# A helical minibinder against an archaeal TfoX domain

The starting design is a 79-residue minibinder of four helices, set against a TfoX N-terminal domain-containing protein from Euryarchaeota.

Target sequence: MPFYTETESQQVREKFEEIVLPWPEVTKKKMFGSPTYSARGTIFAMLVNGGIILSQLDEAQKAALLSGTDAEYFVAHGRVIKKWVLIRIQDTGEVERFIPFIEASYHRAMK

Starting binder sequence: MERLDEEEYRRLLREFRRIAREAWRDNLDDEEVRRRVRRFDRRDIEIMFEHLDDLSDDVLFIFLFALEEAEEEEERRRR

Predicted complex (target, then binder):
Amino acid sequence: MPFYTETESQQVREKFEEIVLPWPEVTKKKMFGSPTYSARGTIFAMLVNGGIILSQLDEAQKAALLSGTDAEYFVAHGRVIKKWVLIRIQDTGEVERFIPFIEASYHRAMK
Amino acid sequence: MERLDEEEYRRLLREFRRIAREAWRDNLDDEEVRRRVRRFDRRDIEIMFEHLDDLSDDVLFIFLFALEEAEEEEERRRR
Repeated sequence: MPFYTETESQQVREKFEEIVLPWPEVTKKKMFGSPTYSARGTIFAMLVNGGIILSQLDEAQKAALLSGTDAEYFVAHGRVIKKWVLIRIQDTGEVERFIPFIEASYHRAMK
Repeated sequence: MERLDEEEYRRLLREFRRIAREAWRDNLDDEEVRRRVRRFDRRDIEIMFEHLDDLSDDVLFIFLFALEEAEEEEERRRR
């Protein structure tokens, strides 16, 4: 059942952390085996095998991701969780492509 | 939604929020969280489903564990 394993996702995690850990007031915590990242106590991103969940995007930002990339709403047990958008990452070079969206999620958590 | 279900939702939400606070405060591992959410039955899960989009991320994580536990229990009953 683990959503995240280092065996599968370590390289994406290292690249993601290189980008976000220097940002002001970012904290990391493993929650149920999954690295989670908060700004001012609000979670803005979570890592799972296969990609990055962004949780603080507004509707326009979600629409841009969903229409222009392989991103999709997170689905659990047949139910769509519309607040969580899963960015699919197959190699670490793709993480930089999504920095504007990662940053957007972070900035909404900072508000 | 019926008024009784709304009162049950508020009670459930308080319980899920408490578990989320404990999980973050005490760094509970997956098994400890699973034990705490096993008390929620299928009706509790269905009530929470009606409010998925309203849940904070930490509560939503706890709920996903509760959902998985309920499905694993259902799977065990079939066997």

All structures and binding outcomes here are computed, and none has been measured.

The binder's helix 4 runs across the target's Phe32, Trp84 and His77. Helices 1 and 2 cover the target segment from Lys29 to Phe32, while helix 3 and the following loop meet the target's Arg79, Ile81 and Lys83. Each round modifies the current lead, the best design so far, and is compared with it.

## The face of helix 4

Round 1 combines Phe61Arg, Ile62Arg and Leu64Ile. Following these replacements, predicted binding to the target is greatly reduced. The original side chains make nonpolar contacts: Phe61 with the target's Phe32, Met46 and Trp84, Ile62 with its Phe32, and Leu64 with its Trp84. The variant cannot be placed reliably on the target. Burying charged arginines here is probably costly, although no single replacement can be blamed.

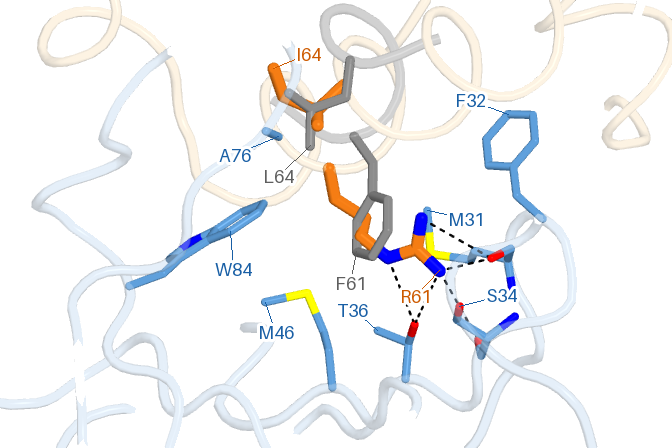
Phe61Arg and Leu64Ile, with old side chains in gray, new ones in orange and target residues, including Phe32, Met46 and Trp84, in blue. Each close-up shows one of several predicted models, with close polar atoms joined by dashes; the description keeps to bonds found in a majority of the models.

Round 2 tests Phe61Val. This variant should bind the target about as well as the current lead. Valine gives up the ring's contacts with the target's Phe32 and Met46, but keeps Trp84 and reaches Met31. In this design, a smaller nonpolar side chain seems sufficient. The lead retains Phe61.

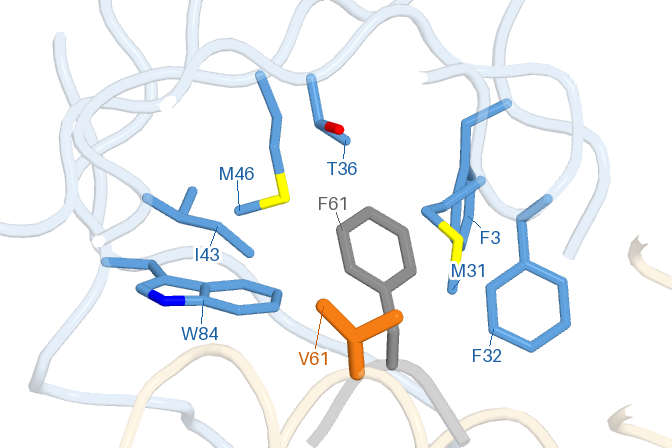
Phe61Val among the target's Met31, Phe32, Met46 and Trp84.

In round 3, the binder bearing Asp57Phe is predicted to hold the target less well than the current lead. Asp57 forms hydrogen bonds with the target's Ser55, Gln56 and Trp84, and a salt bridge with its Lys83. A phenyl ring can supply none of these, which may explain why no dependable bound arrangement emerges.

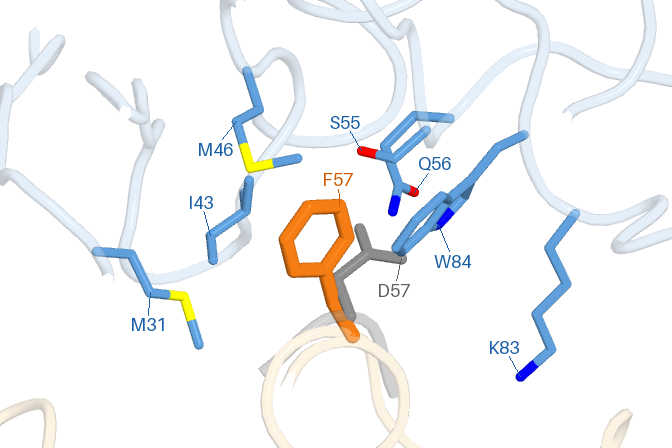
Asp57Phe beside the target's Ser55, Gln56, Lys83 and Trp84.

Round 4 introduces Glu71Gln, and computed binding is essentially unaltered. Both side chains lie against the target's His77 and form a hydrogen bond with it, so the negative charge appears dispensable. The starting design remains the lead.

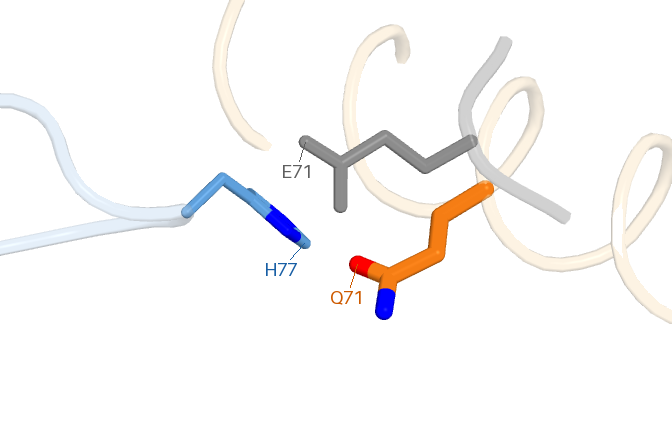
Glu71Gln next to the target's His77.

## Helix 3, helix 4 and the loop between them

Round 5 brings together Leu52Ile, Asp53Val and Leu55Phe. The variant is expected to bind about as tightly as the current lead. Isoleucine preserves leucine's contact with the target's Ile81, and Val53 loses only a marginal approach to the target's Lys82. Position 55 keeps its hydrogen bond to the target's Lys83, a backbone interaction that need not depend on the side chain. The replacements are not kept.

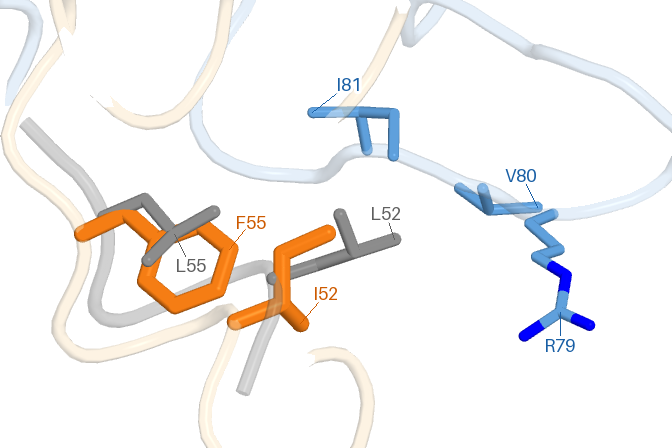
Leu52Ile and Leu55Phe near the target's Arg79, Val80 and Ile81.

In round 6, the binder bearing Asp57Phe, Phe65Trp and Glu68Ile is predicted to bind more weakly than the current lead. Originally, Asp57 makes its polar bonds, Phe65 rests against the target's Phe32, and Glu68 grazes the target's Met1 and His77. The new complex is too uncertain to interpret. Since Asp57Phe is unfavorable alone, the result says little about its companions.

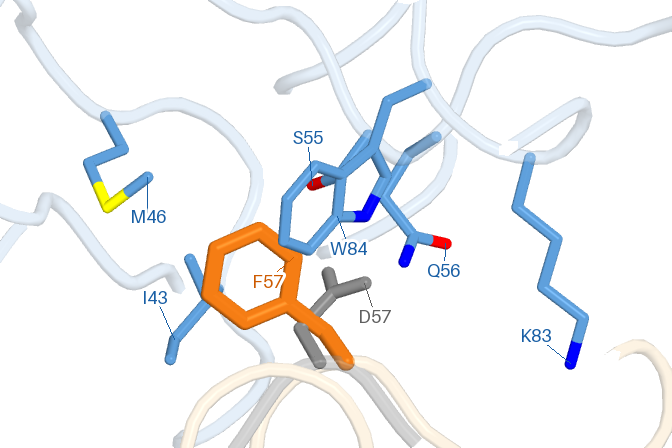
Asp57Phe with the target's Ile43, Gln56, Lys83 and Trp84.

Round 7 makes Phe65Leu, after which predicted binding is little changed. Leucine maintains the contact with the target's Phe32, the ring's only steady partner in this model, and that may be why it can substitute. Phe65 stays in the lead.

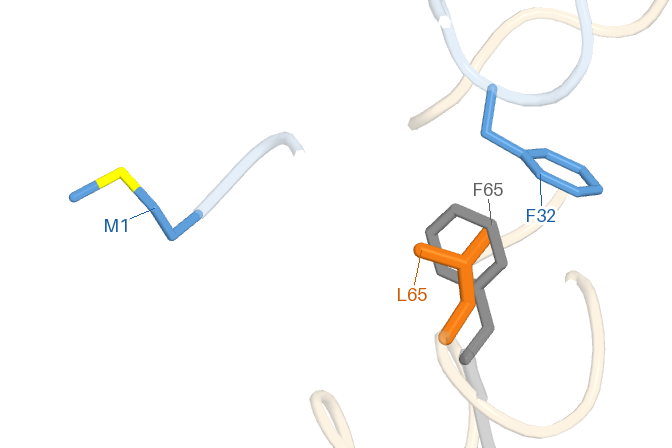
Phe65Leu near the target's Met1 and Phe32.

Round 8 combines Asp57Asn, Phe61Lys and Ile62Tyr. This variant should bind the target far less tightly than the current lead. It removes the charge that pairs with the target's Lys83, puts a charge among the target's Phe32, Met46 and Trp84, and enlarges another side chain touching that Phe32. Any of these could contribute, and without a reliable model of the complex they cannot be separated.

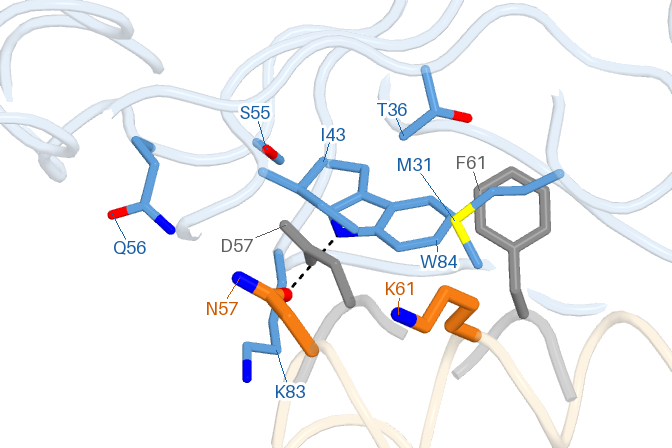
Asp57Asn and Phe61Lys near the target's Met31, Gln56, Lys83 and Trp84.

In round 9, the binder bearing Ser56Asn is predicted to bind about as well as the current lead. Serine and asparagine both just brush the target's Lys83, so this loop position seems to contribute little directly. The lead is unchanged.

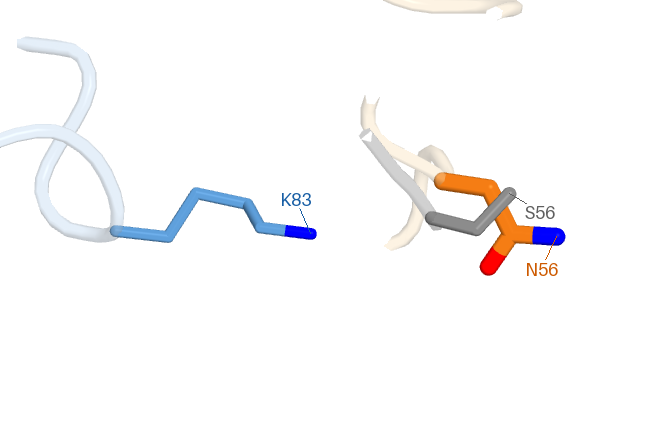
Ser56Asn beside the target's Lys83.

## The flanks and center of helix 4

Round 10 introduces Asp58Lys, and predicted binding is enhanced. Aspartate scarcely reaches the target's Ile43, whereas lysine lies against both Ile43 and Met31. Its long hydrocarbon stem can plausibly cover these nonpolar residues while leaving the charged tip exposed. Elsewhere, the binder's Leu64 gains contact with the target's Phe74, and its Glu68 with the target's Phe3, so a shift in seating may also help. This variant becomes the lead.

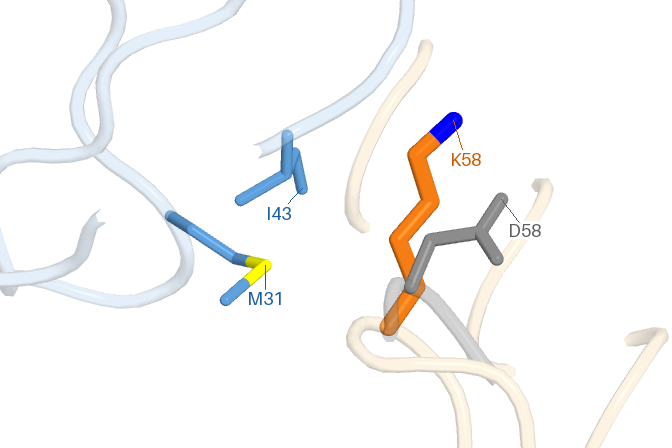
Asp58Lys alongside the target's Met31 and Ile43.

Round 11 combines Arg25Asp, Asp54Arg and Glu68Ser. The variant should bind more tightly than the current lead. Positions 25 and 54 have no persistent contact with the target before or after, and serine, like glutamate, touches the target's Phe3. Meanwhile, the binder's Trp24 reaches the target's Thr36, and its Asp30 forms a hydrogen bond to the backbone of the target's Phe32. Removing a charge beside Phe3 could help, but the contacts single out no cause. All three replacements are carried forward.

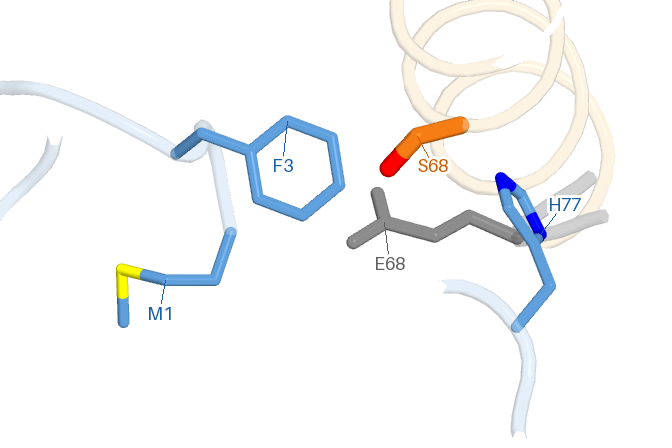
Glu68Ser near the target's Met1, Phe3 and His77.

In round 12, the binder bearing Phe61Lys is predicted to bind less well than the current lead. The ring now sits among the target's Met31, Phe32, Ser34, Thr36, Met46 and Trp84. Lysine keeps Met31, Phe32 and Met46 but loses the rest. Valine was tolerated earlier, while every variant with a positive charge here fares worse, suggesting that nonpolar character matters more than size. Phe61 is retained.

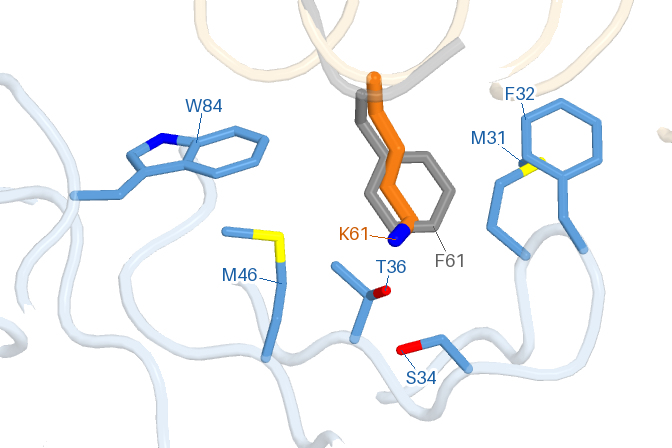
Phe61Lys amid the target's Met31, Phe32, Ser34, Thr36, Met46 and Trp84.

## Helices 1, 2 and 4 across the target surface

Round 13 tests Trp24Phe. Following this replacement, computed binding is sharply reduced. Tryptophan spans the target's Lys29, Met31, Thr36 and Ile43, whereas phenylalanine reaches only Met31 and Ile43. A backbone hydrogen bond to the target's Lys29 also disappears, but it was absent in rounds 2 and 5 without evident harm. The lost breadth of the indole ring is therefore the likelier cause, and Trp24 stays.

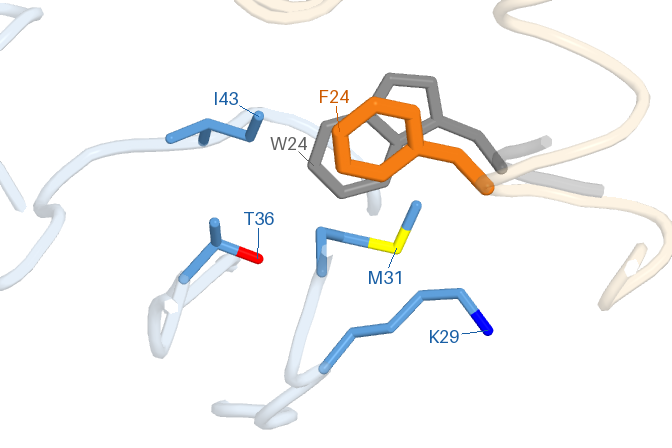
Trp24Phe against the target's Lys29, Met31, Thr36 and Ile43.

Round 14 applies Phe65Leu to the current lead. The variant should bind less tightly than that lead. Phe65 now contacts the target's Phe3, Phe32, Ser34, Val48 and Phe74, while leucine reaches only Met1 and Phe32. The same replacement was neutral in round 7, when the ring touched only Phe32. It appears to have become harder to replace as its surroundings changed, and it is kept.

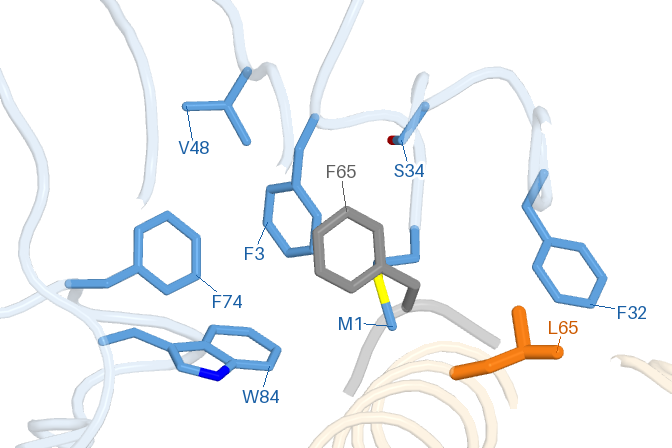
Phe65Leu among the target's Met1, Phe3, Phe32, Val48 and Phe74.

In round 15, the binder bearing Arg34Lys is predicted to bind better than the current lead. Arginine only skims the target's Phe32, whereas lysine settles against it. The charge is conserved, so the slimmer side chain may simply fit the ring better. The gain comes despite the loss of the backbone hydrogen bond between the binder's Trp24 and the target's Lys29. This variant becomes the lead.

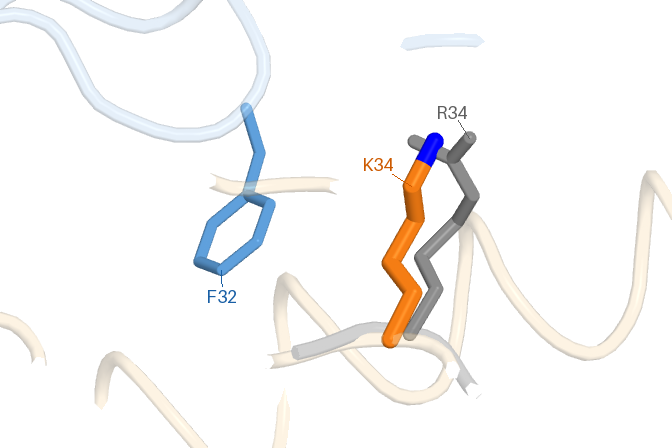
Arg34Lys next to the target's Phe32.

Round 16 introduces Asp30Leu, and predicted binding is reduced. Aspartate touches the target's Met31 and Phe32 and forms a hydrogen bond with the Phe32 backbone. Leucine keeps only the nonpolar contact with Phe32. Even beside an aromatic ring, an exposed backbone group seems to need a polar partner, and the lead keeps Asp30.

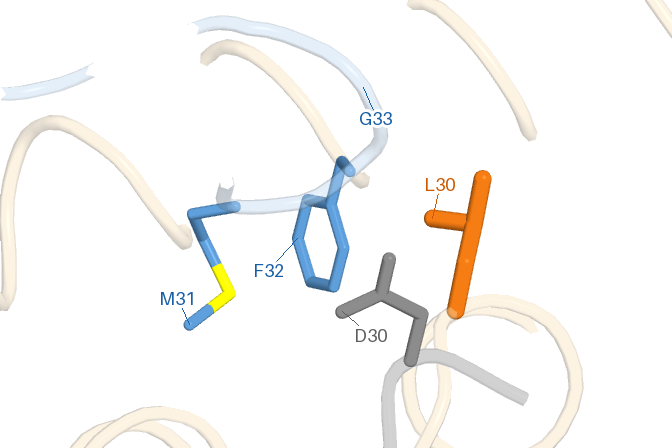
Asp30Leu beside the target's Met31, Phe32 and Gly33.

Round 17 tests Leu67Trp. This variant is expected to bind about as well as the current lead. Both side chains rest against the target's His77, and the larger ring finds no additional partner. Leu67 is retained.

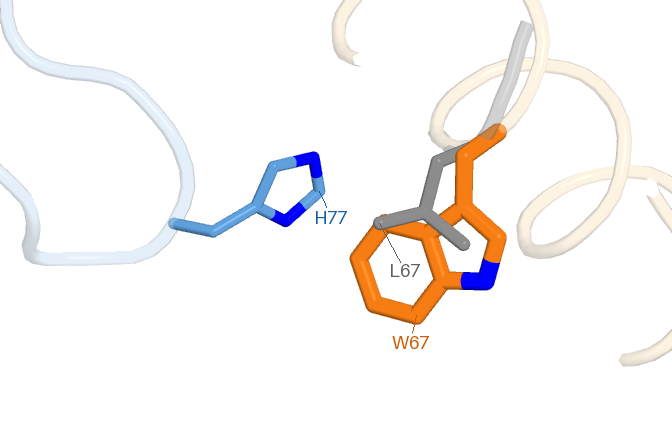
Leu67Trp against the target's His77.

## What the target wants from a binder

The best design is the lead from round 15, carrying Arg25Asp, Arg34Lys, Asp54Arg, Asp58Lys and Glu68Ser. It is predicted to bind far better than the starting design, and its interface is modelled with confidence.

Final binder sequence: MERLDEEEYRRLLREFRRIAREAWDDNLDDEEVKRRVRRFDRRDIEIMFEHLDRLSDKVLFIFLFALSEAEEEEERRRR

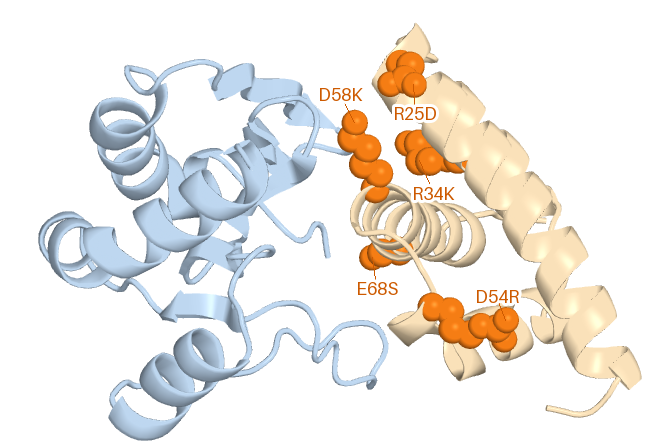
The final complex, with the target in pale blue, the binder in pale orange and side chains that differ from the start as orange spheres.

The predictions favor a nonpolar center built from the binder's Trp24, Phe61 and Phe65. Position 24 calls for a broad ring spanning the target's Lys29, Met31, Thr36 and Ile43. Position 61 suits a hydrophobic side chain near the target's Met31, Phe32 and Met46. Position 65 favors phenylalanine once it can reach the target's Phe3, Val48 and Phe74.

Around this center, the models favor aspartates with specific partners: binder Asp57 for the target's Gln56, Lys83 and Trp84, and binder Asp30 for the backbone of the target's Phe32. Lysine suits binder positions 34 and 58, where it can lie along the target's Phe32 and Ile43, respectively. Binder positions 56, 67 and 71 tolerate the alternatives tried, without predicted gain.

The predictions argue against a positive charge at binder position 61, smaller side chains at 24 or at a well-enclosed 65, and hydrophobic replacements for the aspartates at 30 and 57.